# Designing a minibinder for a KOW domain-containing protein

The target was a KOW domain-containing protein from unclassified Bacteroides.

Target sequence: MDIKVNGKELHELTKEELFEANNEIKLAFEELKQKNMQRYNVGDRIRLVKGSEPSEGIIESIGSRTIVVNVSDNKMIVSPRMIEKIN

Starting binder sequence: MSLFYEDVDELMIAGPEKDKDGNYVYRLYANGKYYKVRSKSKEKAAIVIALKYGVDFEDVLEASEYYELFGKDEIDIDVDQ

Folding the sequences together gives this model.
């Protein structure tokens, strides 16, 4: 991957420019996570993508970065990457 | 130390379970690693987890056991030490 910031190579940046670029990357990750959260609704049926069967549950609440799911009467906190919707 | 915020893509949290020594033990999966987080205070363990992973504190307090998903080679973290 070839990465430039403001048309400069990374080694051409000042310490301050590197810090600002890093902060912008962090904000982009947060925005992407918020978009991934928008795919889910309370009451959605889901399955855990890691672990044993049966790992199906229902979304109980949606936070800023994580989702509370109920799997066989157990409340778990998962990131969006750990679940997928089922009809 | 483990108190710094960590931005993780893969996260699962379950617990707490009380162990034989009176600790509240949470189990976590974070980006390919398994952890046990223990404290004599449920709230202390929960706030450390909430701060580290950016999870709502009340959600961690209300979580319950689900050990079927967690591995055997867990990194043990004692919040009280």
């Amino acid at each position: 991957m070839d990465i430039k910031v403001n048309g400069k190579e990374l080694h051409e940046l000042t310490k301050e420019e590197l810090f600002e670029a890093n902060n912008e990357i962090k904000l982009a990750f947060e925005e992407l996570k918020q978009k991934n959260m928008q795919r889910y609704n309370v009451g959605d049926r889901i399955r855990l993508v890691k672990g044993s069967e049966p790992s199906e549950g229902i979304i109980e609440s949606i936070g800023s970065r994580t989702i509370v799911v109920n799997v066989s009467d157990n409340k778990m906190i998962v990131s969006p990457r750990m679940i997928e919707k089922i009809n | 130390m483990s108190l710094f915020y960590e931005d993780v893509d893969e996260l699962m949290i379950a617990g707490p379970e009380k162990d034989k020594d009176g600790n509240y033990v949470y189990r976590l999966y974070a980006n390919g690693k398994y952890y046990k987080v223990r404290s004599k205070s449920k709230e202390k363990a929960a706030i450390v987890i909430a701060l580290k992973y950016g999870v709502d504190f009340e959600d961690v307090l209300e979580a319950s056991e689900y050990y079927e998903l967690f591995g055997k080679d867990e990194i043990d973290i004692d919040v009280d030490q």

Every complex described here was modeled, and every binding outcome is a prediction rather than a measurement.

## The binder's first strand and nearby loops

The first mutant changed valine 55 to tyrosine and tyrosine 66 to phenylalanine, and was computed to be unfavorable relative to its parent, the starting design. Both sites lay in binder loops, where Val55 had rested on the target's Ile77, and Tyr66 on its Val71, Asn74 and Met76. The mutant could not be placed reliably, so crowding at 55 and loss of the hydroxyl at 66 were only possible causes.

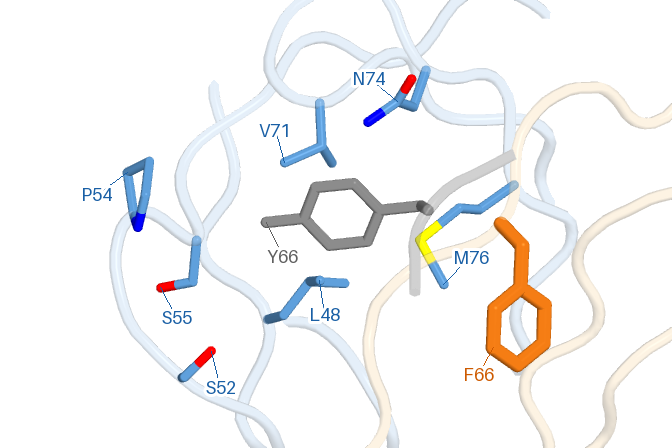
Tyrosine 66 to phenylalanine near target Val71, Asn74 and Met76, with the old side chain gray, the new one orange and target residues blue. Only one of the repeated predictions is pictured each time, with dashes for its possible hydrogen bonds; a bond that most other predictions lack is treated as absent in the text.

Changing aspartate 9 to methionine, alanine 14 to leucine, aspartate 59 to glutamine and alanine 63 to leucine gave a mutant inferior by the score. Asp9, in a loop, had formed a salt bridge with the target's Arg81, which methionine cannot do. Asp59, in the second helix, had lain against target Val68 and Ile77, while the alanines had contributed little contact. No dependable pose emerged, and no single mutation could be blamed.

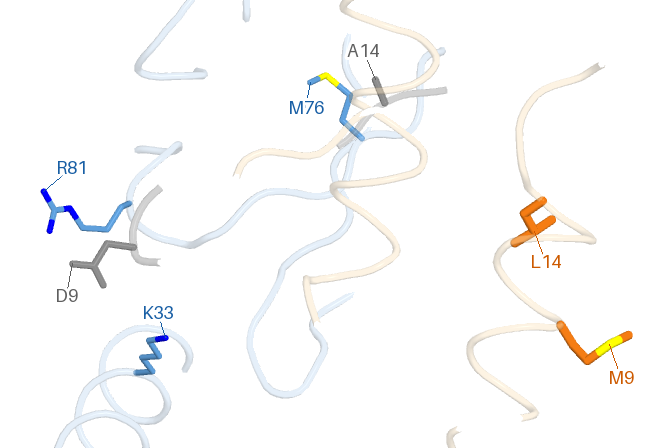
Aspartate 9 to methionine and alanine 14 to leucine, overlaid on the parent's pose with target Lys33, Met76 and Arg81.

Alanine 14 to aspartate, alone, was predicted to be harmless. This first-strand position went from no consistent contact to grazing the target's Met76, so the charge probably stayed exposed. A salt bridge appeared between binder Glu10 and target Arg81, but the parent was kept.

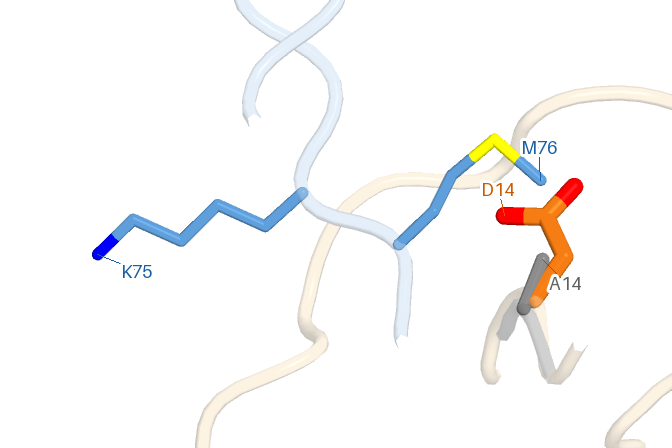
Alanine 14 to aspartate near target Lys75 and Met76, with the parent overlaid on the mutant's pose.

Isoleucine 13 to tyrosine with tyrosine 66 to isoleucine was predicted to be harmful. Ile13 had paired its backbone with the target's Ile77 and leaned on its side chain, joining strands of the two proteins. A ring may have fitted poorly there, or isoleucine may have covered less of the patch under Tyr66. The modeled complex was too uncertain to tell.

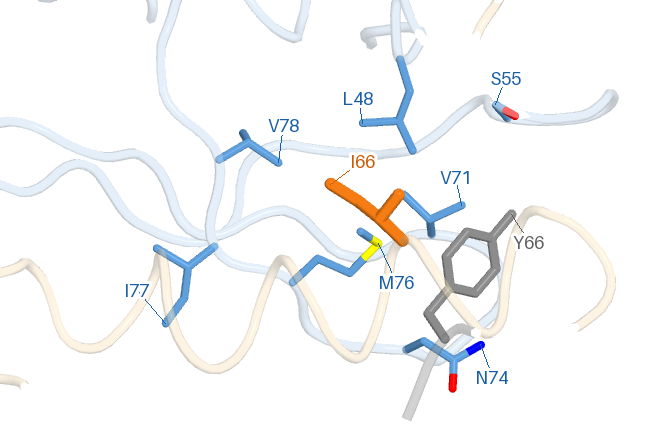
Tyrosine 66 to isoleucine, overlaid on the parent's pose with target Val71, Asn74 and Met76.

Next came glutamate 10 to lysine, isoleucine 13 to methionine, valine 55 to alanine and glutamate 62 to serine, which together were computed to be unfavorable. Glu10 had lain on the target's Met82, and Glu62 had brushed its Lys75. With no trustworthy pose, two plausible costs were a positive charge near target Arg81 and changes to two of the side chains surrounding target Ile77.

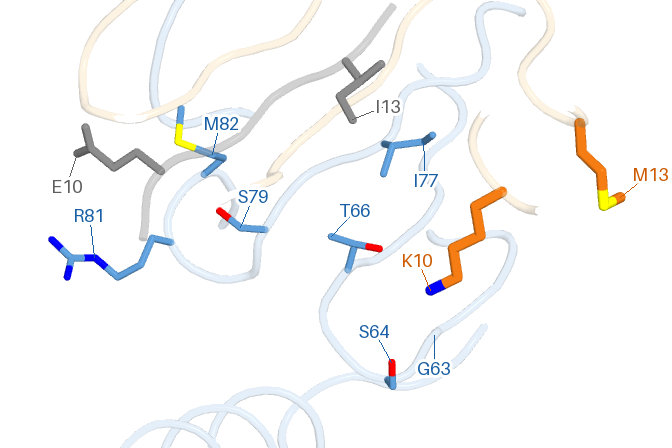
Glutamate 10 to lysine and isoleucine 13 to methionine, overlaid on the parent's pose with target Ile77, Arg81 and Met82.

The single mutation of leucine 11 to glycine was inferior by the score. Leu11 had hydrogen-bonded through its backbone to the target's Ser79, and the mutant found no reliable placement. Glycine has the atoms for those bonds, so the leucine side chain may have been needed to hold the strand in shape.

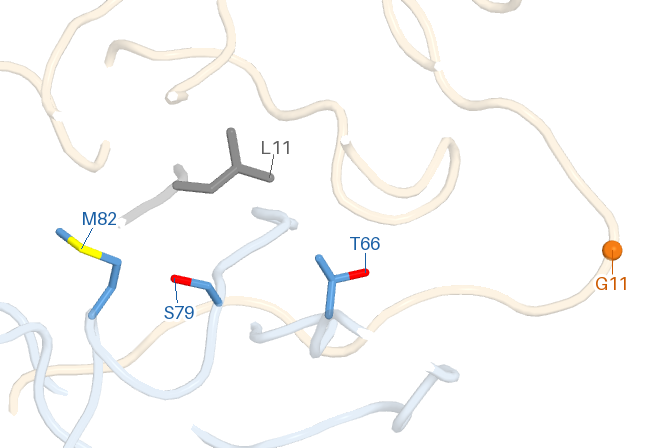
Leucine 11 to glycine, overlaid on the parent's pose with target Thr66, Ser79 and Met82.

## Around the target's Lys50, Met76 and Ile77

Leucine 69 to isoleucine left the score about level. This binder loop residue kept its contact with the target's Met76 and traded Leu48 for Gly51, and the bridge from binder Glu10 to target Arg81 reappeared. Either greasy isomer seemed to serve, and the parent stayed.

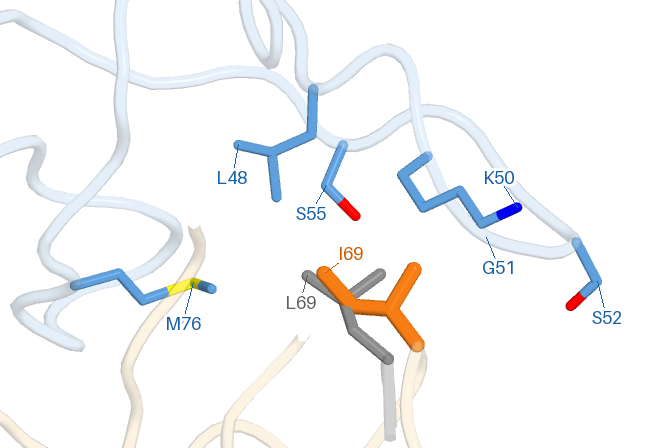
Leucine 69 to isoleucine beside target Leu48, Gly51 and Met76.

A mutant with aspartate 9 to serine and alanine 14 to proline was predicted to be harmful, and its position on the target was uncertain. Serine gave up the charge that had paired with target Arg81. Proline, lacking a backbone NH, may also have distorted the strand next to binder Ile13.

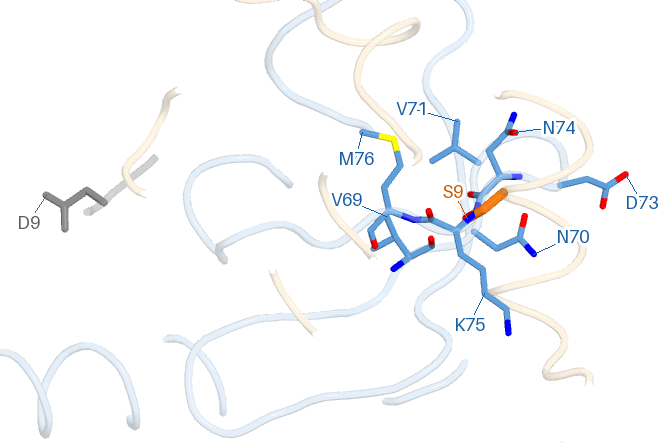
Aspartate 9 to serine, overlaid on the parent's pose with target Asn74, Lys75 and Met76.

Tyrosine 34 to glycine was computed to be neutral and was not kept. From the binder's fourth strand, the ring had only skimmed the target's Lys50, so removing it apparently cost the interface little.

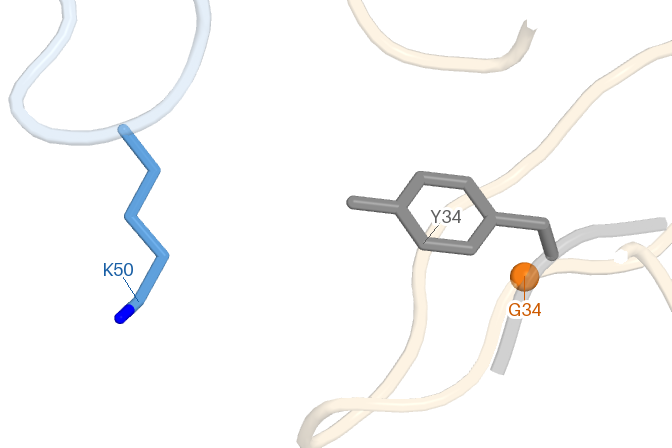
Tyrosine 34 to glycine near target Lys50.

Valine 55 to leucine with glutamate 68 to arginine was also predicted to be harmless, and the parent was retained. Residue 55 moved from the target's Ile77 to its Thr66, and residue 68 lost a faint contact with its Ser52. Binder Met12 and Asp59 came away from target Met76 and Ile77, respectively, while the Glu10 bridge formed again. These small changes may have balanced out.

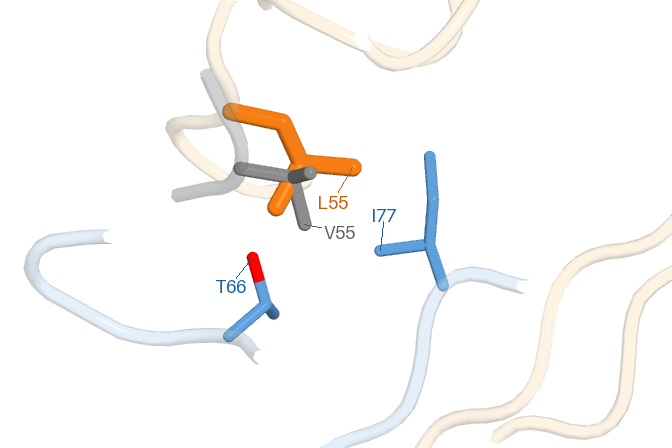
Valine 55 to leucine beside target Thr66 and Ile77.

Leucine 11 to tyrosine, tyrosine 29 to phenylalanine, alanine 63 to arginine and tyrosine 66 to glutamate were jointly unfavorable in the computation, with no credible pose. Tyr29, in the binder's third strand, had rested on target Lys50 and Met82. Among the possible costs, Glu66 would bring a charge to a largely nonpolar patch, and Arg63 might be repelled by target Lys75.

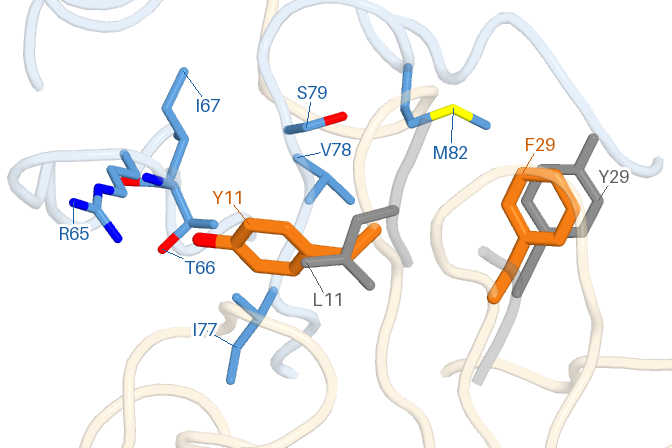
Leucine 11 to tyrosine and tyrosine 29 to phenylalanine, overlaid on the parent's pose with target Thr66, Ser79 and Met82.

## The binder loop from residue 64 to 68

Methionine 1 to glutamine with serine 64 to glutamine was superior by the score, and this mutant became the parent. Gln64 kept serine's hydrogen bonds to the backbone of target Lys75, and its longer side chain also lay against target Asn74. Gln1, previously out of contact, just reached target Phe19. Binder Glu10 and Glu62 gained salt bridges to target Arg81 and Lys75, and binder Tyr66 bonded to the backbone of target Ser52, although Met12 left target Met76. The contacts pointed to Gln64, but it was not tested alone.

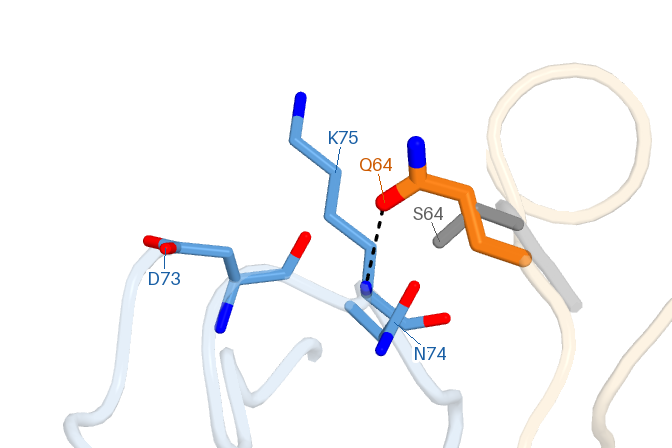
Serine 64 to glutamine beside target Asp73, Asn74 and Lys75.

On this parent, glutamate 10 to serine with glutamine 64 to alanine was predicted to be harmful. No convincing pose remained. Both side chains were shortened, presumably forfeiting Glu10's contacts with target Arg81 and Met82 and Gln64's packing on target Asn74.

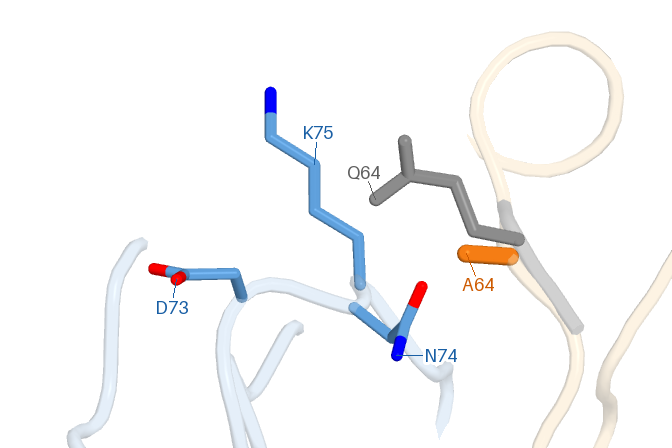
Glutamine 64 to alanine, overlaid on the parent's pose with target Asp73, Asn74 and Lys75.

Glutamate 68 to glycine was computed to be favorable and was carried forward. The glutamate had only grazed the target's Gly51 and Ser52, whereas glycine formed a backbone-to-backbone hydrogen bond with Ser52. Nearby, binder Glu65 bonded through its backbone to target Asn74, Tyr66 reached target Pro54, and Met12 returned to target Met76. Arginine had made no such bond, suggesting that glycine's small size and flexibility let the loop settle closer.

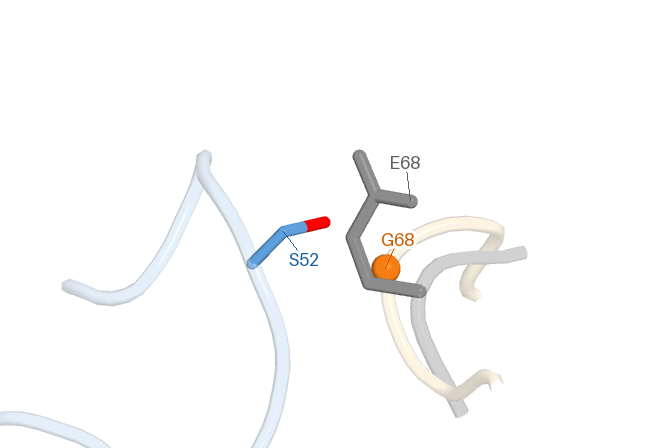
Glutamate 68 to glycine beside target Ser52.

## The first strand, the N-terminal loop and the helices

Leucine 11 to threonine was far inferior to the new parent by the score. The backbone bonds to target Ser79 survived, and the only loss was binder Met12's packing on target Met76, which earlier mutants had shed without penalty. The contacts therefore did not explain the size of the drop. Taken with the glycine result, it suggested a structural need for leucine here.

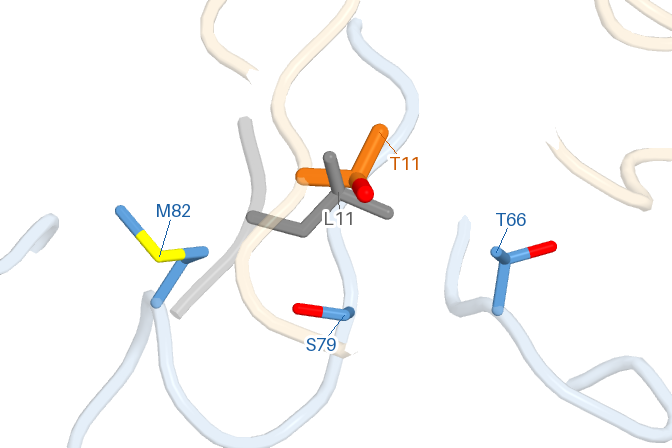
Leucine 11 to threonine near target Thr66, Ser79 and Met82.

Aspartate 7 to tyrosine, valine 8 to proline, alanine 45 to leucine and glutamate 65 to proline were together predicted to be helpful, and the mutant became the parent. The binder shifted on the target. In the N-terminal loop, residue 7 exchanged a salt bridge with target Lys33 for packing on Phe29 and Arg65, surfaces well suited to a flat ring. Residue 8, which had brushed Lys33, now bonded through its backbone to target Arg65, as did binder Gly54, and binder Phe4 settled on target Ile25.

Pro65 kept the backbone bond to target Asn74, residue 45 in the first helix still made no consistent contact, and binder Glu62 lost its bridge to target Lys75. The prolines may have stiffened their loops, but the gain belonged to the set as a whole.

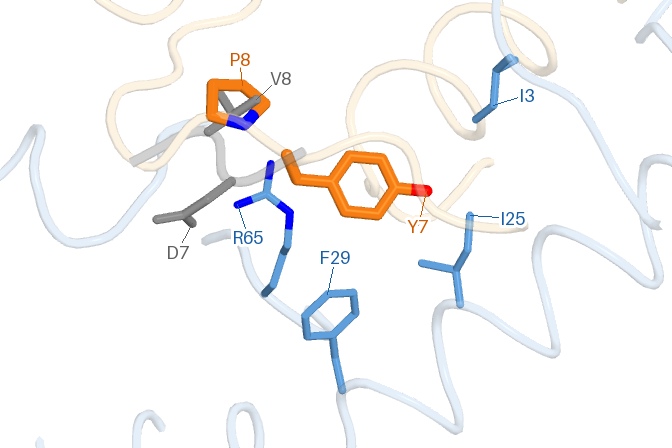
Aspartate 7 to tyrosine and valine 8 to proline near target Ile25, Phe29 and Arg65, with the parent overlaid on the mutant's pose.

Glutamate 10 to glutamine, isoleucine 13 to phenylalanine, leucine 51 to phenylalanine and phenylalanine 57 to tryptophan were computed to be strongly unfavorable. Gln10 stayed on the target's Met82 but lost the bridge to Arg81, while Phe13 kept its contacts with target Ile77. In the binder's helices, Leu51 had nestled against target Leu18, Ala21 and Asn22, and Phe57 had met target Phe19 and Asn22. Their larger replacements lost these contacts, perhaps because they no longer fitted against that helix. Binder Val55 and Asp59 also came off target Ile77 and Val68, and Pro65 lost its bond to target Asn74. A few new contacts elsewhere did not compensate.

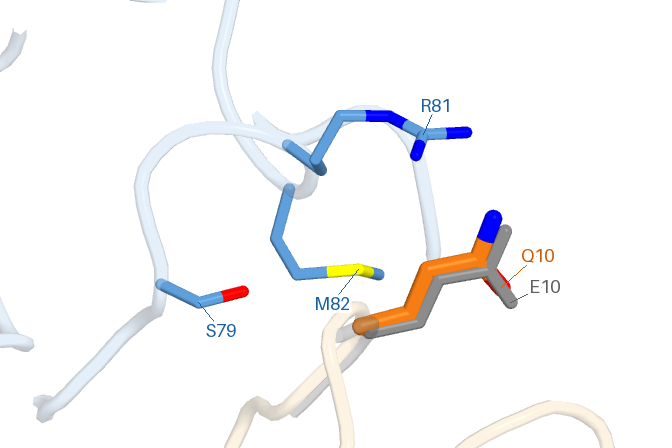
Glutamate 10 to glutamine near target Ser79, Arg81 and Met82, with the parent overlaid on the mutant's pose.

## The interface as a whole

The best design carried Gln1, Tyr7, Pro8, Leu45, Gln64, Pro65 and Gly68. It was far superior to the start by the score, and its interface was predicted with confidence.

Final binder sequence: QSLFYEYPDELMIAGPEKDKDGNYVYRLYANGKYYKVRSKSKEKLAIVIALKYGVDFEDVLEAQPYYGLFGKDEIDIDVDQ

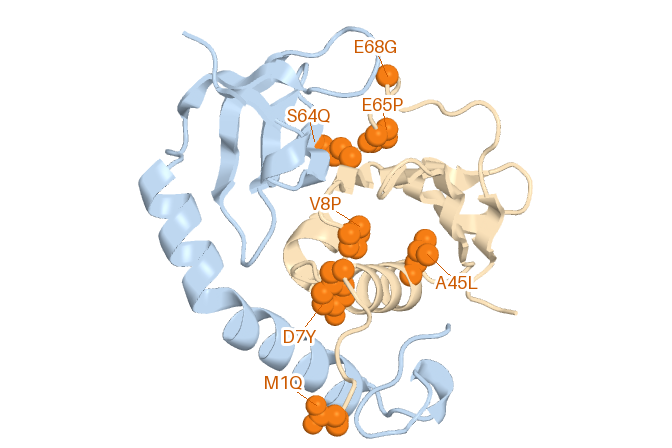
The final complex, with the target pale blue, the binder pale orange and side chains that differ from the start as orange spheres.

The predictions favor a binder strand paired with the target's Ile77 and Ser79, with leucine at 11 and nonpolar Met12 and Ile13. They favor acidic residues at 9 and 10 facing target Arg81, and tyrosine at 66 covering target Leu48, Val71 and Met76. Around that tyrosine, they favor Gln64 against target Asn74 and Lys75, and glycine at 68 beside target Ser52.

The best model also covers the target's helix from Leu18 to Phe29 with nonpolar side chains: Phe4, Tyr7, Ile47, Leu51 and Phe57. Binder positions 14, 34 and 69 appear more tolerant. The predictions argue most directly against replacing Leu11. Less certainly, because these mutations came in groups, they argue against removing the charges at 9 and 10, replacing Tyr66, or enlarging residues 13, 51 and 57.